Nanobody design against UMP kinase from Gammaproteobacteria

Target sequence: MQTRLQRILLKLSGEALQGSEGFGIDASILDRMAQEIKELVELGIQVGVVIGGGNLFRGAGLAKAGMNRVVGDHMGMLATVMNGLAMRDALHRAYVNARLMSAIPLNGVCDTTAGQRRSACCATTA

Starting nanobody, numbered sequentially along the chain: DVQLVESGGGLVQAGGSLRVSCAASGRLSSITRMGWFRQAPGKEREFVAAILWDVGVPYYADSVKGRFTISRDSAKNTVYLQMNSLKPEDTAVYYCAAKEGFGGLRTTDASEYNYWGQGTQVTVSS

The two are predicted to dock like this:
């Protein structure tokens, strides 16, 4: 018997998590996304999710005002970690196993990914 | 309490392209999936394509893979079907459909869909 494993990577903008407020994380949108990911996992699909941070942090204006570029880059990466944590939590509440990884070491918060990634990644696990 | 209005059908030469649209209105908060079915004269209605509303994952009937692309514009509550490399056997009335609630991703049956449009005719001449 041959077992077939399918894998997909969902690239979602951070703005996709905004509700009517135009900022932040809308709980109902997040929970609906988790349920749709659950349906894919139940089909045997391995799902990875990369979510941008633009709903939580936009660095361009601060850079124009003189913010150090490395500081802005780190704040942007942390915004993606925040969205990743929200997604991992929503997936766990939907009974989907998921792991969050970040290029920034965040002991006690999430795992650390290999150093080429600038955004946090939330991945379903078996 | 959900209305679906298709547009964009018409006559096109074989090998040509056409885009059909489906605008959704009404109480959309429970809609989790939108898609397209088609029905040629004397045949059963058959699945063409669908898209998961929140995460944007598309899926297709084998007969249209690589030629058709389903997409969505969530700001306009609209789903598009871009049909390329059209063949005479693609001639049909194309129906937009929407599903309430989660589940049923394993099946492409029309019975899974709760709301339907009136249909738009696509005719592909040889």
């Amino acid at each position: 018997m041959q077992t077939r494993l399918q894998r997909i990577l969902l690239k979602l903008s951070g703005e996709a998590l905004q509700g009517s407020e135009g900022f932040g994380i809308d709980a109902s949108i997040l929970d609906r996304m988790a349920q749709e990911i659950k349906e894919l996992v139940e089909l045997g699909i391995q799902v990875g999710v990369v979510i941008g941070g633009g709903n939580l942090f936009r660095g361009a204006g601060l850079a124009k005002a003189g913010m150090n570029r490395v500081v802005g880059d780190h704040m942007g990466m942390l915004a993606t970690v925040m969205n990743g944590l929200a997604m991992r939590d929503a997936l766990h509440r939907a009974y989907v196993n998921a792991r969050l990884m970040s290029a920034i070491p965040l002991n006690g918060v999430c795992d650390t990914t290999a150093g080429q990634r600038r955004s946090a990644c939330c991945a379903t696990t078996a | 309490d959900v209305q679906l209005v298709e547009s964009g059908g018409g006559l096109v030469q074989a090998g040509g392209s056409l885009r059909v649209s489906c605008a959704a209105s009404g109480r959309l908060s429970s809609i989790t999936r939108m898609g397209w079915f088609r029905q040629a004269p004397g045949k059963e209605r058959e699945f063409v394509a669908a898209i998961l509303w929140d995460v944007g994952v598309p899926y297709y009937a084998d007969s249209v893979k690589g030629r058709f692309t389903i997409s969505r514009d969530s700001a306009k509550n609209t789903v598009y079907l871009q049909m390329n490399s059209l063949k005479p056997e693609d001639t049909a009335v194309y129906y937009c459909a929407a599903k309430e609630g989660f589940g049923g991703l394993r099946t492409t049956d029309a019975s899974e869909y709760n709301y339907w449009g009136q249909g738009t005719q696509v005719t592909v001449s040889s």

All structures and effects described here come from computation, not from experiment.

Round 1. Q: What happens when the binder's threonine 32 goes to serine, leucine 52 to phenylalanine and aspartate 54 to leucine? A: The trio is expected to enhance affinity and becomes the current lead. Leu54 gives up a salt bridge to target Arg32 but still lies against Arg32, Met33 and Glu36, without placing a negative charge beside Glu36. Phe52 extends its contacts to target Glu39 and Leu43, while Ser32 stays marginal. No single mutation can be credited.

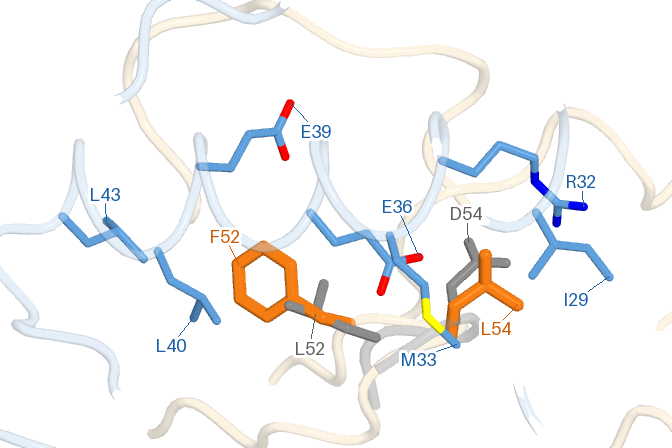
Aspartate 54 to leucine and leucine 52 to phenylalanine near target Arg32, Met33, Glu36 and Leu40, with old side chains gray, new ones orange and target residues blue. In every panel, a dashed line is a polar contact in that particular model; only those that persist from model to model count as bonds in the text.

Round 2. Q: How does valine 57 to isoleucine in CDR2 fare? A: Computed binding goes down, so Val57 stays. Isoleucine keeps the contacts with target Ile8 and Leu40 and adds Leu10, which leaves the decline unexplained.

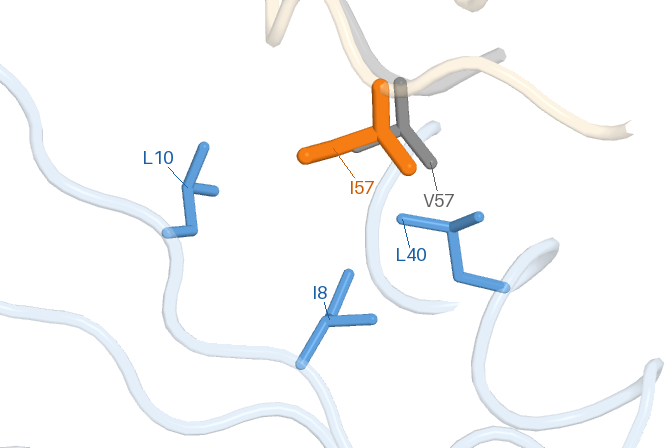
Valine 57 to isoleucine beside target Ile8, Leu10 and Leu40.

Round 3. Q: What follows from phenylalanine 102 to leucine and glycine 103 to leucine in CDR3? A: Predicted affinity is about unchanged, and the current lead stands. Leu102 leaves target Arg32 and Glu36 but gains a backbone hydrogen bond to Gln35. Position 103 loses its backbone bond to target Glu39, which binder Leu105 now touches. Gains and losses may cancel.

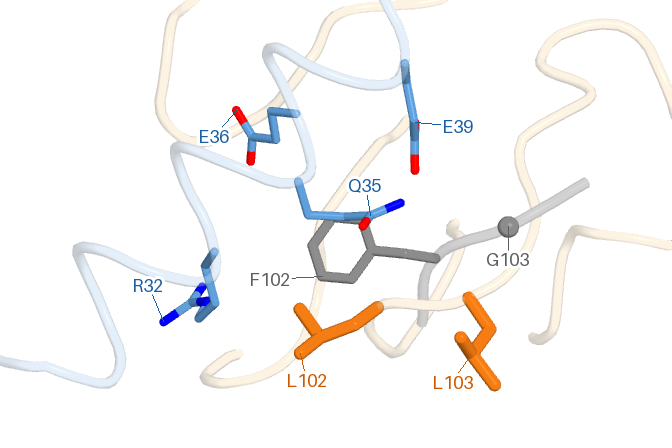
Phenylalanine 102 to leucine and glycine 103 to leucine near target Gln35, Glu36 and Glu39.

Round 4. Q: What does arginine 106 to methionine do? A: It strongly outperforms in silico and becomes the current lead. Arg106 has no lasting hold on the target in the previous lead, whereas Met106 rests against target Leu43. A flexible nonpolar chain probably suits this hydrophobic spot better than a charged one.

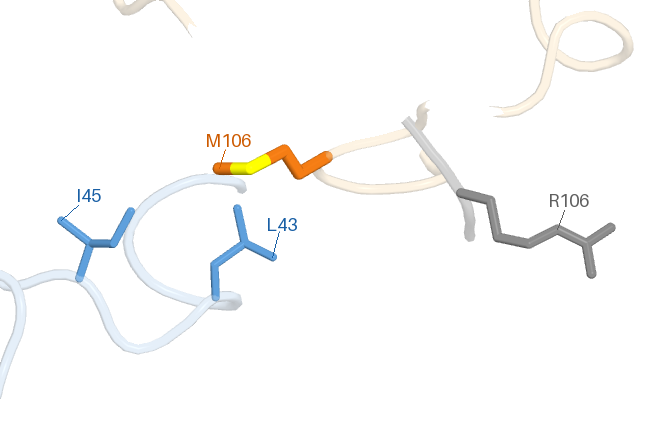
Arginine 106 to methionine near target Leu43 and Ile45, with the old binder overlaid on the new pose.

Round 5. Q: How do the binder's serine 32 to threonine and leucine 54 to alanine compare? A: The pair is less likely to bind, by the model, and is dropped. Position 32 still only grazes target Glu36. Ala54 keeps leucine's partners but presumably covers them less fully, and binder Phe102 loses target Glu36 and Glu39.

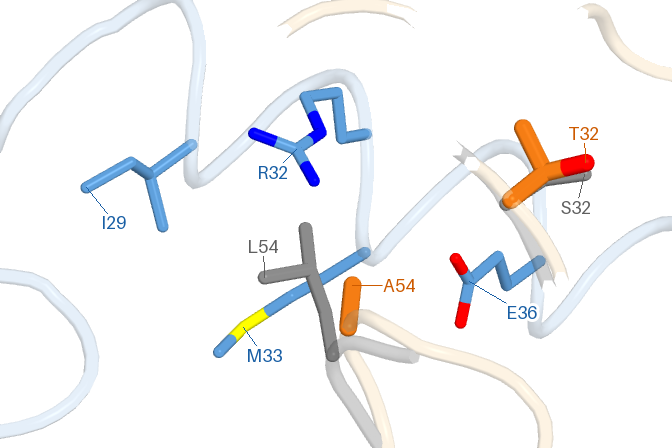
Leucine 54 to alanine and serine 32 to threonine near target Arg32, Met33 and Glu36.

Round 6. Q: What about the binder's serine 32 to glycine, phenylalanine 102 to tryptophan and leucine 105 to phenylalanine? A: Together they are expected to reduce affinity and are not kept. Gly32 remains peripheral, Trp102 loses target Glu39, and Phe105 adds a backbone hydrogen bond to that glutamate. The contacts identify no clear cause.

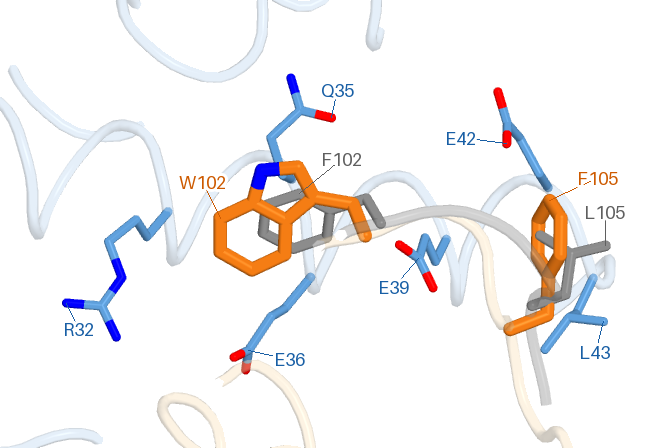
Phenylalanine 102 to tryptophan and leucine 105 to phenylalanine near target Gln35, Glu39, Glu42 and Leu43.

Round 7. Q: What is the effect of leucine 28 to tryptophan in CDR1? A: Computed binding holds about level, so Leu28 stays. Its backbone hydrogen bond to target Arg32 disappears with the mutation, but binder Ile31 forms one, perhaps compensating.

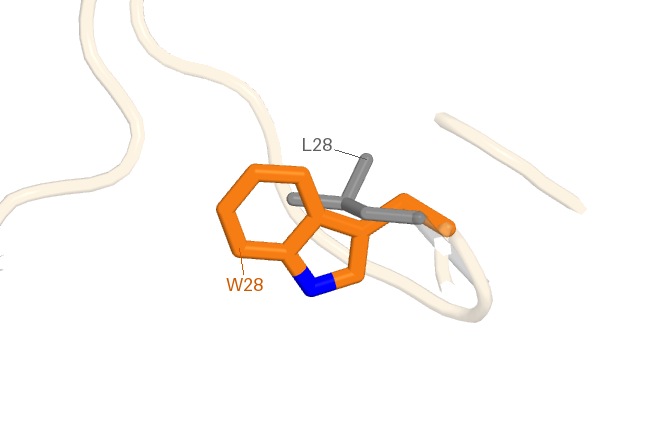
Leucine 28 to tryptophan, with no target residue close enough to be drawn.

Round 8. Q: And leucine 28 to glycine? A: It performs much like the current lead in silico and is not adopted. Gly28 loses touch with the target, and binder Ile31 again takes up the bond to target Arg32. Side-chain size seems to matter little here.

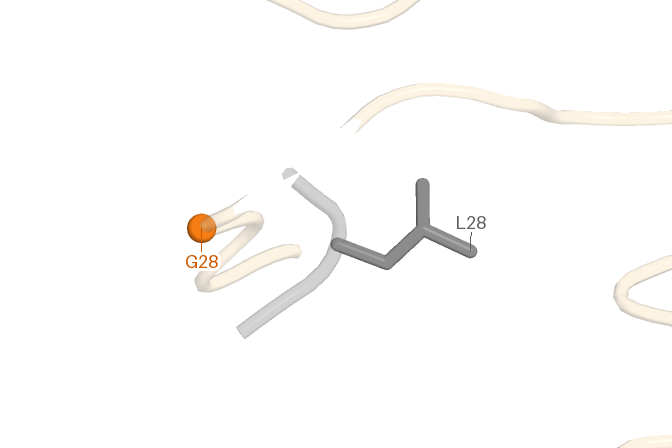
Leucine 28 to glycine, with the old binder overlaid on the new pose and no target residue near enough to show.

Round 9. Q: How do serine 29 to tyrosine, leucine 54 to methionine and phenylalanine 102 to histidine fare? A: Predicted affinity hardly moves, and the current lead remains. Tyr29 preserves the backbone bond to target Arg32. Met54 keeps leucine's contacts and also reaches target Ile29, while His102 retains only Gln35. Methionine looks like a workable substitute at 54, though it is not tested alone.

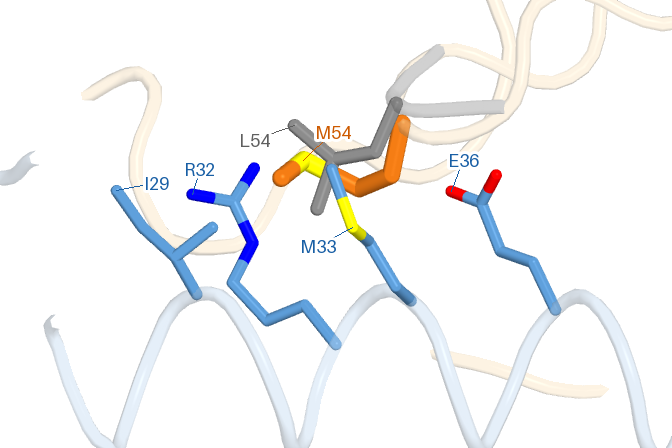
Leucine 54 to methionine among target Ile29, Arg32, Met33 and Glu36.

Round 10. Q: What comes of the binder's leucine 28 to tyrosine and serine 32 to glutamate? A: Computed binding falls, and both are discarded. Tyr28 sits clear of the target, while Glu32 brings a negative charge near target Glu36 and Glu39. Since position 28 tolerates other mutations, repulsion is the likelier cause.

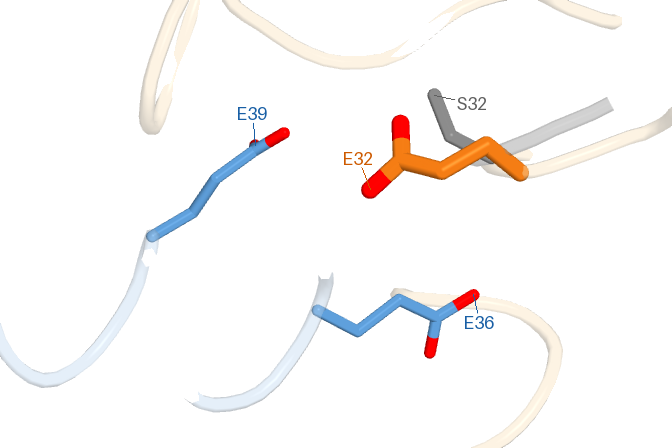
Serine 32 to glutamate beside target Glu36 and Glu39.

Round 11. Q: What does serine 29 to arginine change? A: The design is about as likely to bind, by the model, so Ser29 stays. The hydrogen bond to target Arg32 survives, as suits a bond made through the backbone.

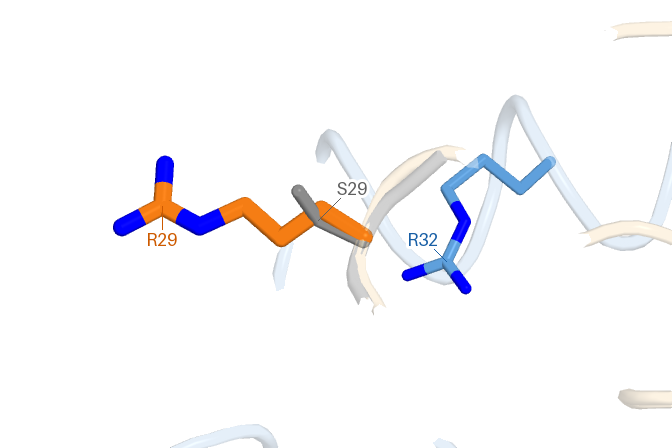
Serine 29 to arginine beside target Arg32.

Round 12. Q: How does the binder respond to arginine 33 to lysine and glycine 103 to phenylalanine? A: It underperforms badly in silico and is set aside. Lys33 still forms the salt bridge to target Glu39, but Phe103 loses the backbone bond to it. That bond also vanishes in round 3 with no net predicted cost, so the lysine or the ring's bulk may be responsible.

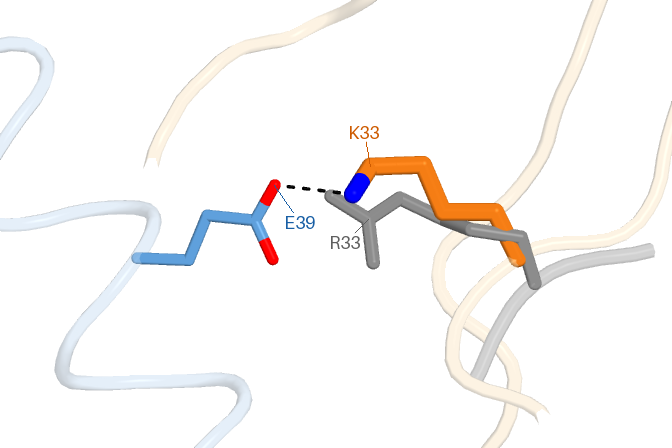
Arginine 33 to lysine beside target Glu39.

Round 13. Q: What results from leucine 28 to tyrosine with leucine 54 to glycine? A: The pair is expected to reduce affinity sharply and is dropped. Tyr28 only brushes target Arg32. Gly54 keeps its backbone bond to target Glu36 but has no side chain to cover Arg32, Met33 and Glu36, probably the main loss. Binder Phe102 also slips off target Glu36 and Glu39.

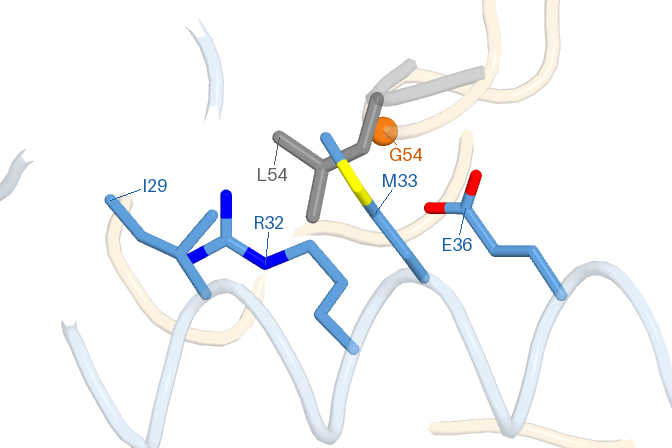
Leucine 54 to glycine near target Arg32, Met33 and Glu36.

Round 14. Q: What happens with the binder's arginine 33 to lysine and leucine 54 to glutamate? A: Computed binding goes down steeply, and neither is kept. Glu54 forms a salt bridge to target Arg32 but, like the original aspartate, puts negative charge beside Glu36. Lys33 again pairs with target Glu39, yet its presence in another large decline suggests it may not replace arginine well.

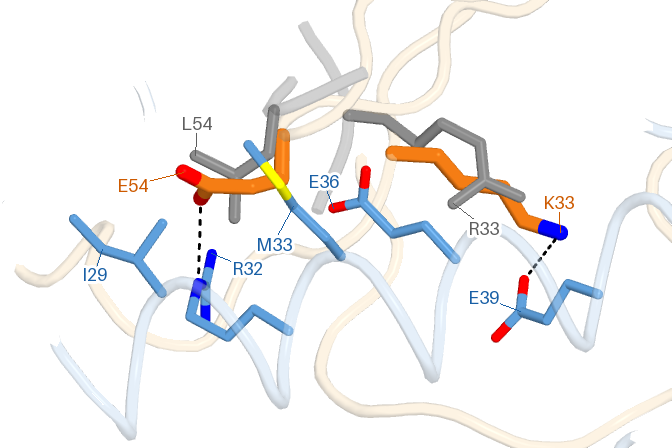
Leucine 54 to glutamate and arginine 33 to lysine near target Arg32, Glu36 and Glu39.

Round 15. Q: How do serine 29 to tyrosine and leucine 54 to isoleucine perform? A: They underperform in silico, leaving the current lead in place. Both keep their contacts, but binder Val55 loses target Met33. Tyr29 appears tolerated in round 9, so isoleucine's branching near the backbone may be the poorer fit.

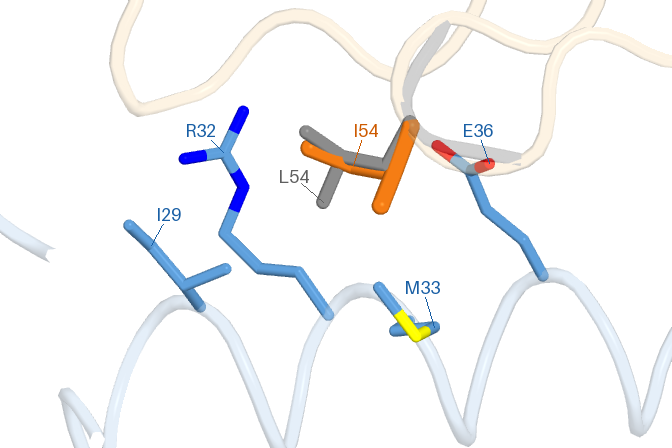
Leucine 54 to isoleucine near target Arg32, Met33 and Glu36.

Round 16. Q: What about isoleucine 31 to lysine, leucine 105 to isoleucine and methionine 106 to tyrosine? A: This design is less likely to bind, by the model, and is not retained. Lys31 stays marginal, Ile105 loses target Glu39 and Leu43 and only skims Glu42, and Tyr106 also leaves Leu43. The loosened CDR3 plausibly explains the result.

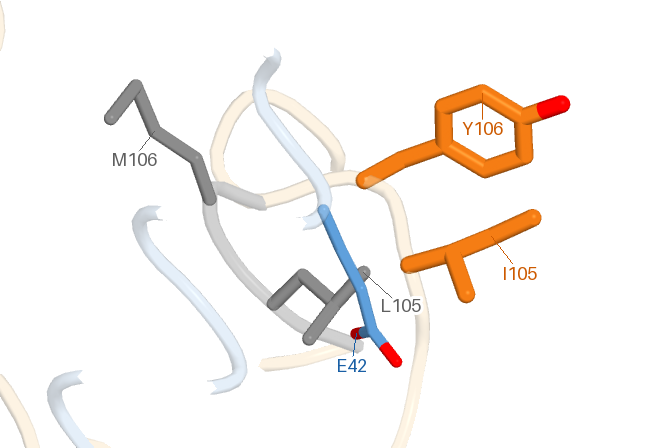
Leucine 105 to isoleucine and methionine 106 to tyrosine near target Glu42, with the old binder overlaid on the new pose.

Round 17. Q: What follows from serine 29 to tyrosine with leucine 54 to serine? A: Predicted affinity drops, so the current lead holds. Tyr29 keeps its backbone bond. Ser54 adds a hydrogen bond to target Glu36 but loses Arg32, and binder Phe102 leaves target Glu36 and Glu39. The polar bond apparently cannot replace leucine's bulk.

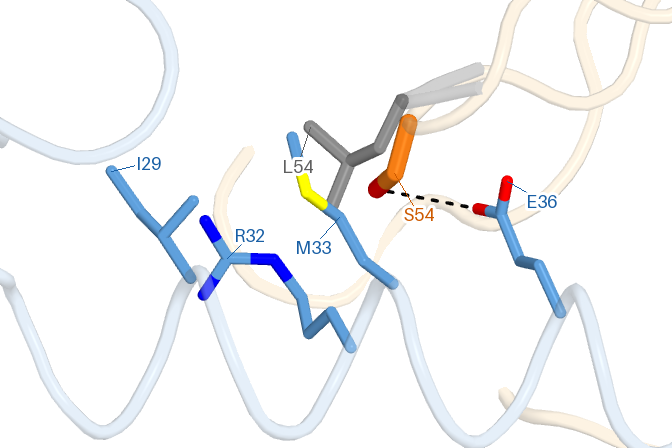
Leucine 54 to serine near target Arg32, Met33 and Glu36.

Round 18. Q: How do phenylalanine 102 to methionine and leucine 105 to tyrosine fare? A: Computed binding goes up, and this becomes the current lead. Met102 touches only target Gln35. Tyr105 keeps leucine's contacts with target Glu39, Glu42 and Leu43, adding a hydrogen bond to Glu42 and a backbone bond to Glu39, which the backbone of binder Gly104 now also engages. Tyrosine's hydroxyl, absent from Phe105 in round 6, may help, but neither mutation is isolated.

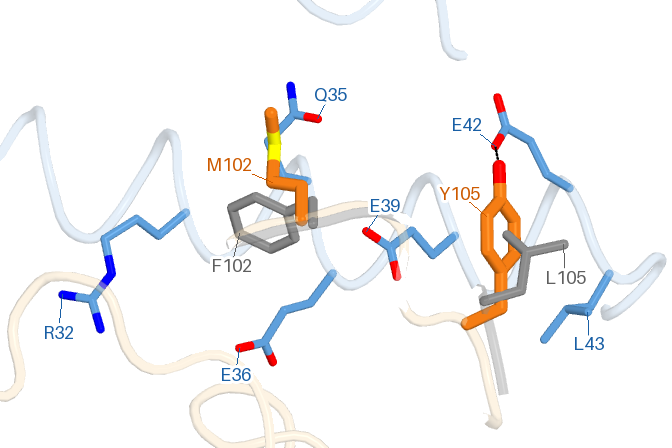
Leucine 105 to tyrosine and phenylalanine 102 to methionine near target Gln35, Glu39, Glu42 and Leu43.

The best design combines rounds 1, 4 and 18 and far outperforms the start in silico, with a confidently predicted interface: DVQLVESGGGLVQAGGSLRVSCAASGRLSSISRMGWFRQAPGKEREFVAAIFWLVGVPYYADSVKGRFTISRDSAKNTVYLQMNSLKPEDTAVYYCAAKEGMGGYMTTDASEYNYWGQGTQVTVSS

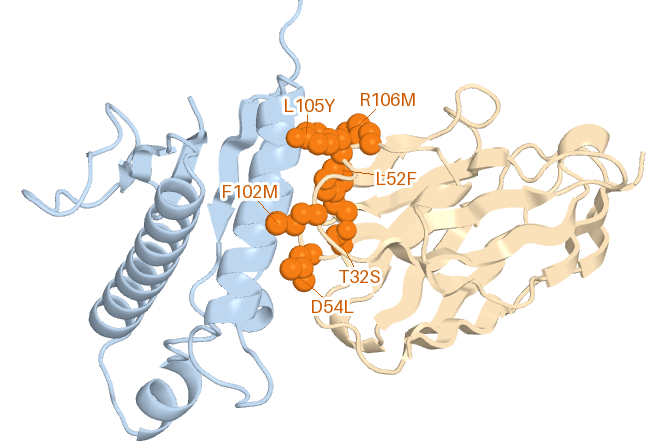
The final complex, with the target pale blue, the binder pale orange and side chains that differ from the start as orange spheres.

The predictions favor a binder that covers the target's helical face from Arg32 to Leu43 with uncharged side chains and hydrogen-bonds to its charged residues. In CDR2, they favor leucine, or perhaps methionine, at 54 over target Met33, flanked by Phe52, Val55 and Val57 against the hydrophobic patch that includes target Leu10, Ile37 and Leu40. In CDR3, Met106 against target Leu43 is the clearest single gain, and Tyr105 suits target Glu42. Binder Arg33 and the backbone of residues 103 to 105 hold target Glu39, while binder positions 28, 29 and, less certainly, 102 allow variety. The predictions disfavor acidic residues at binder positions 32 and 54, small residues at 54, isoleucine at 54 or 57, and possibly lysine at 33.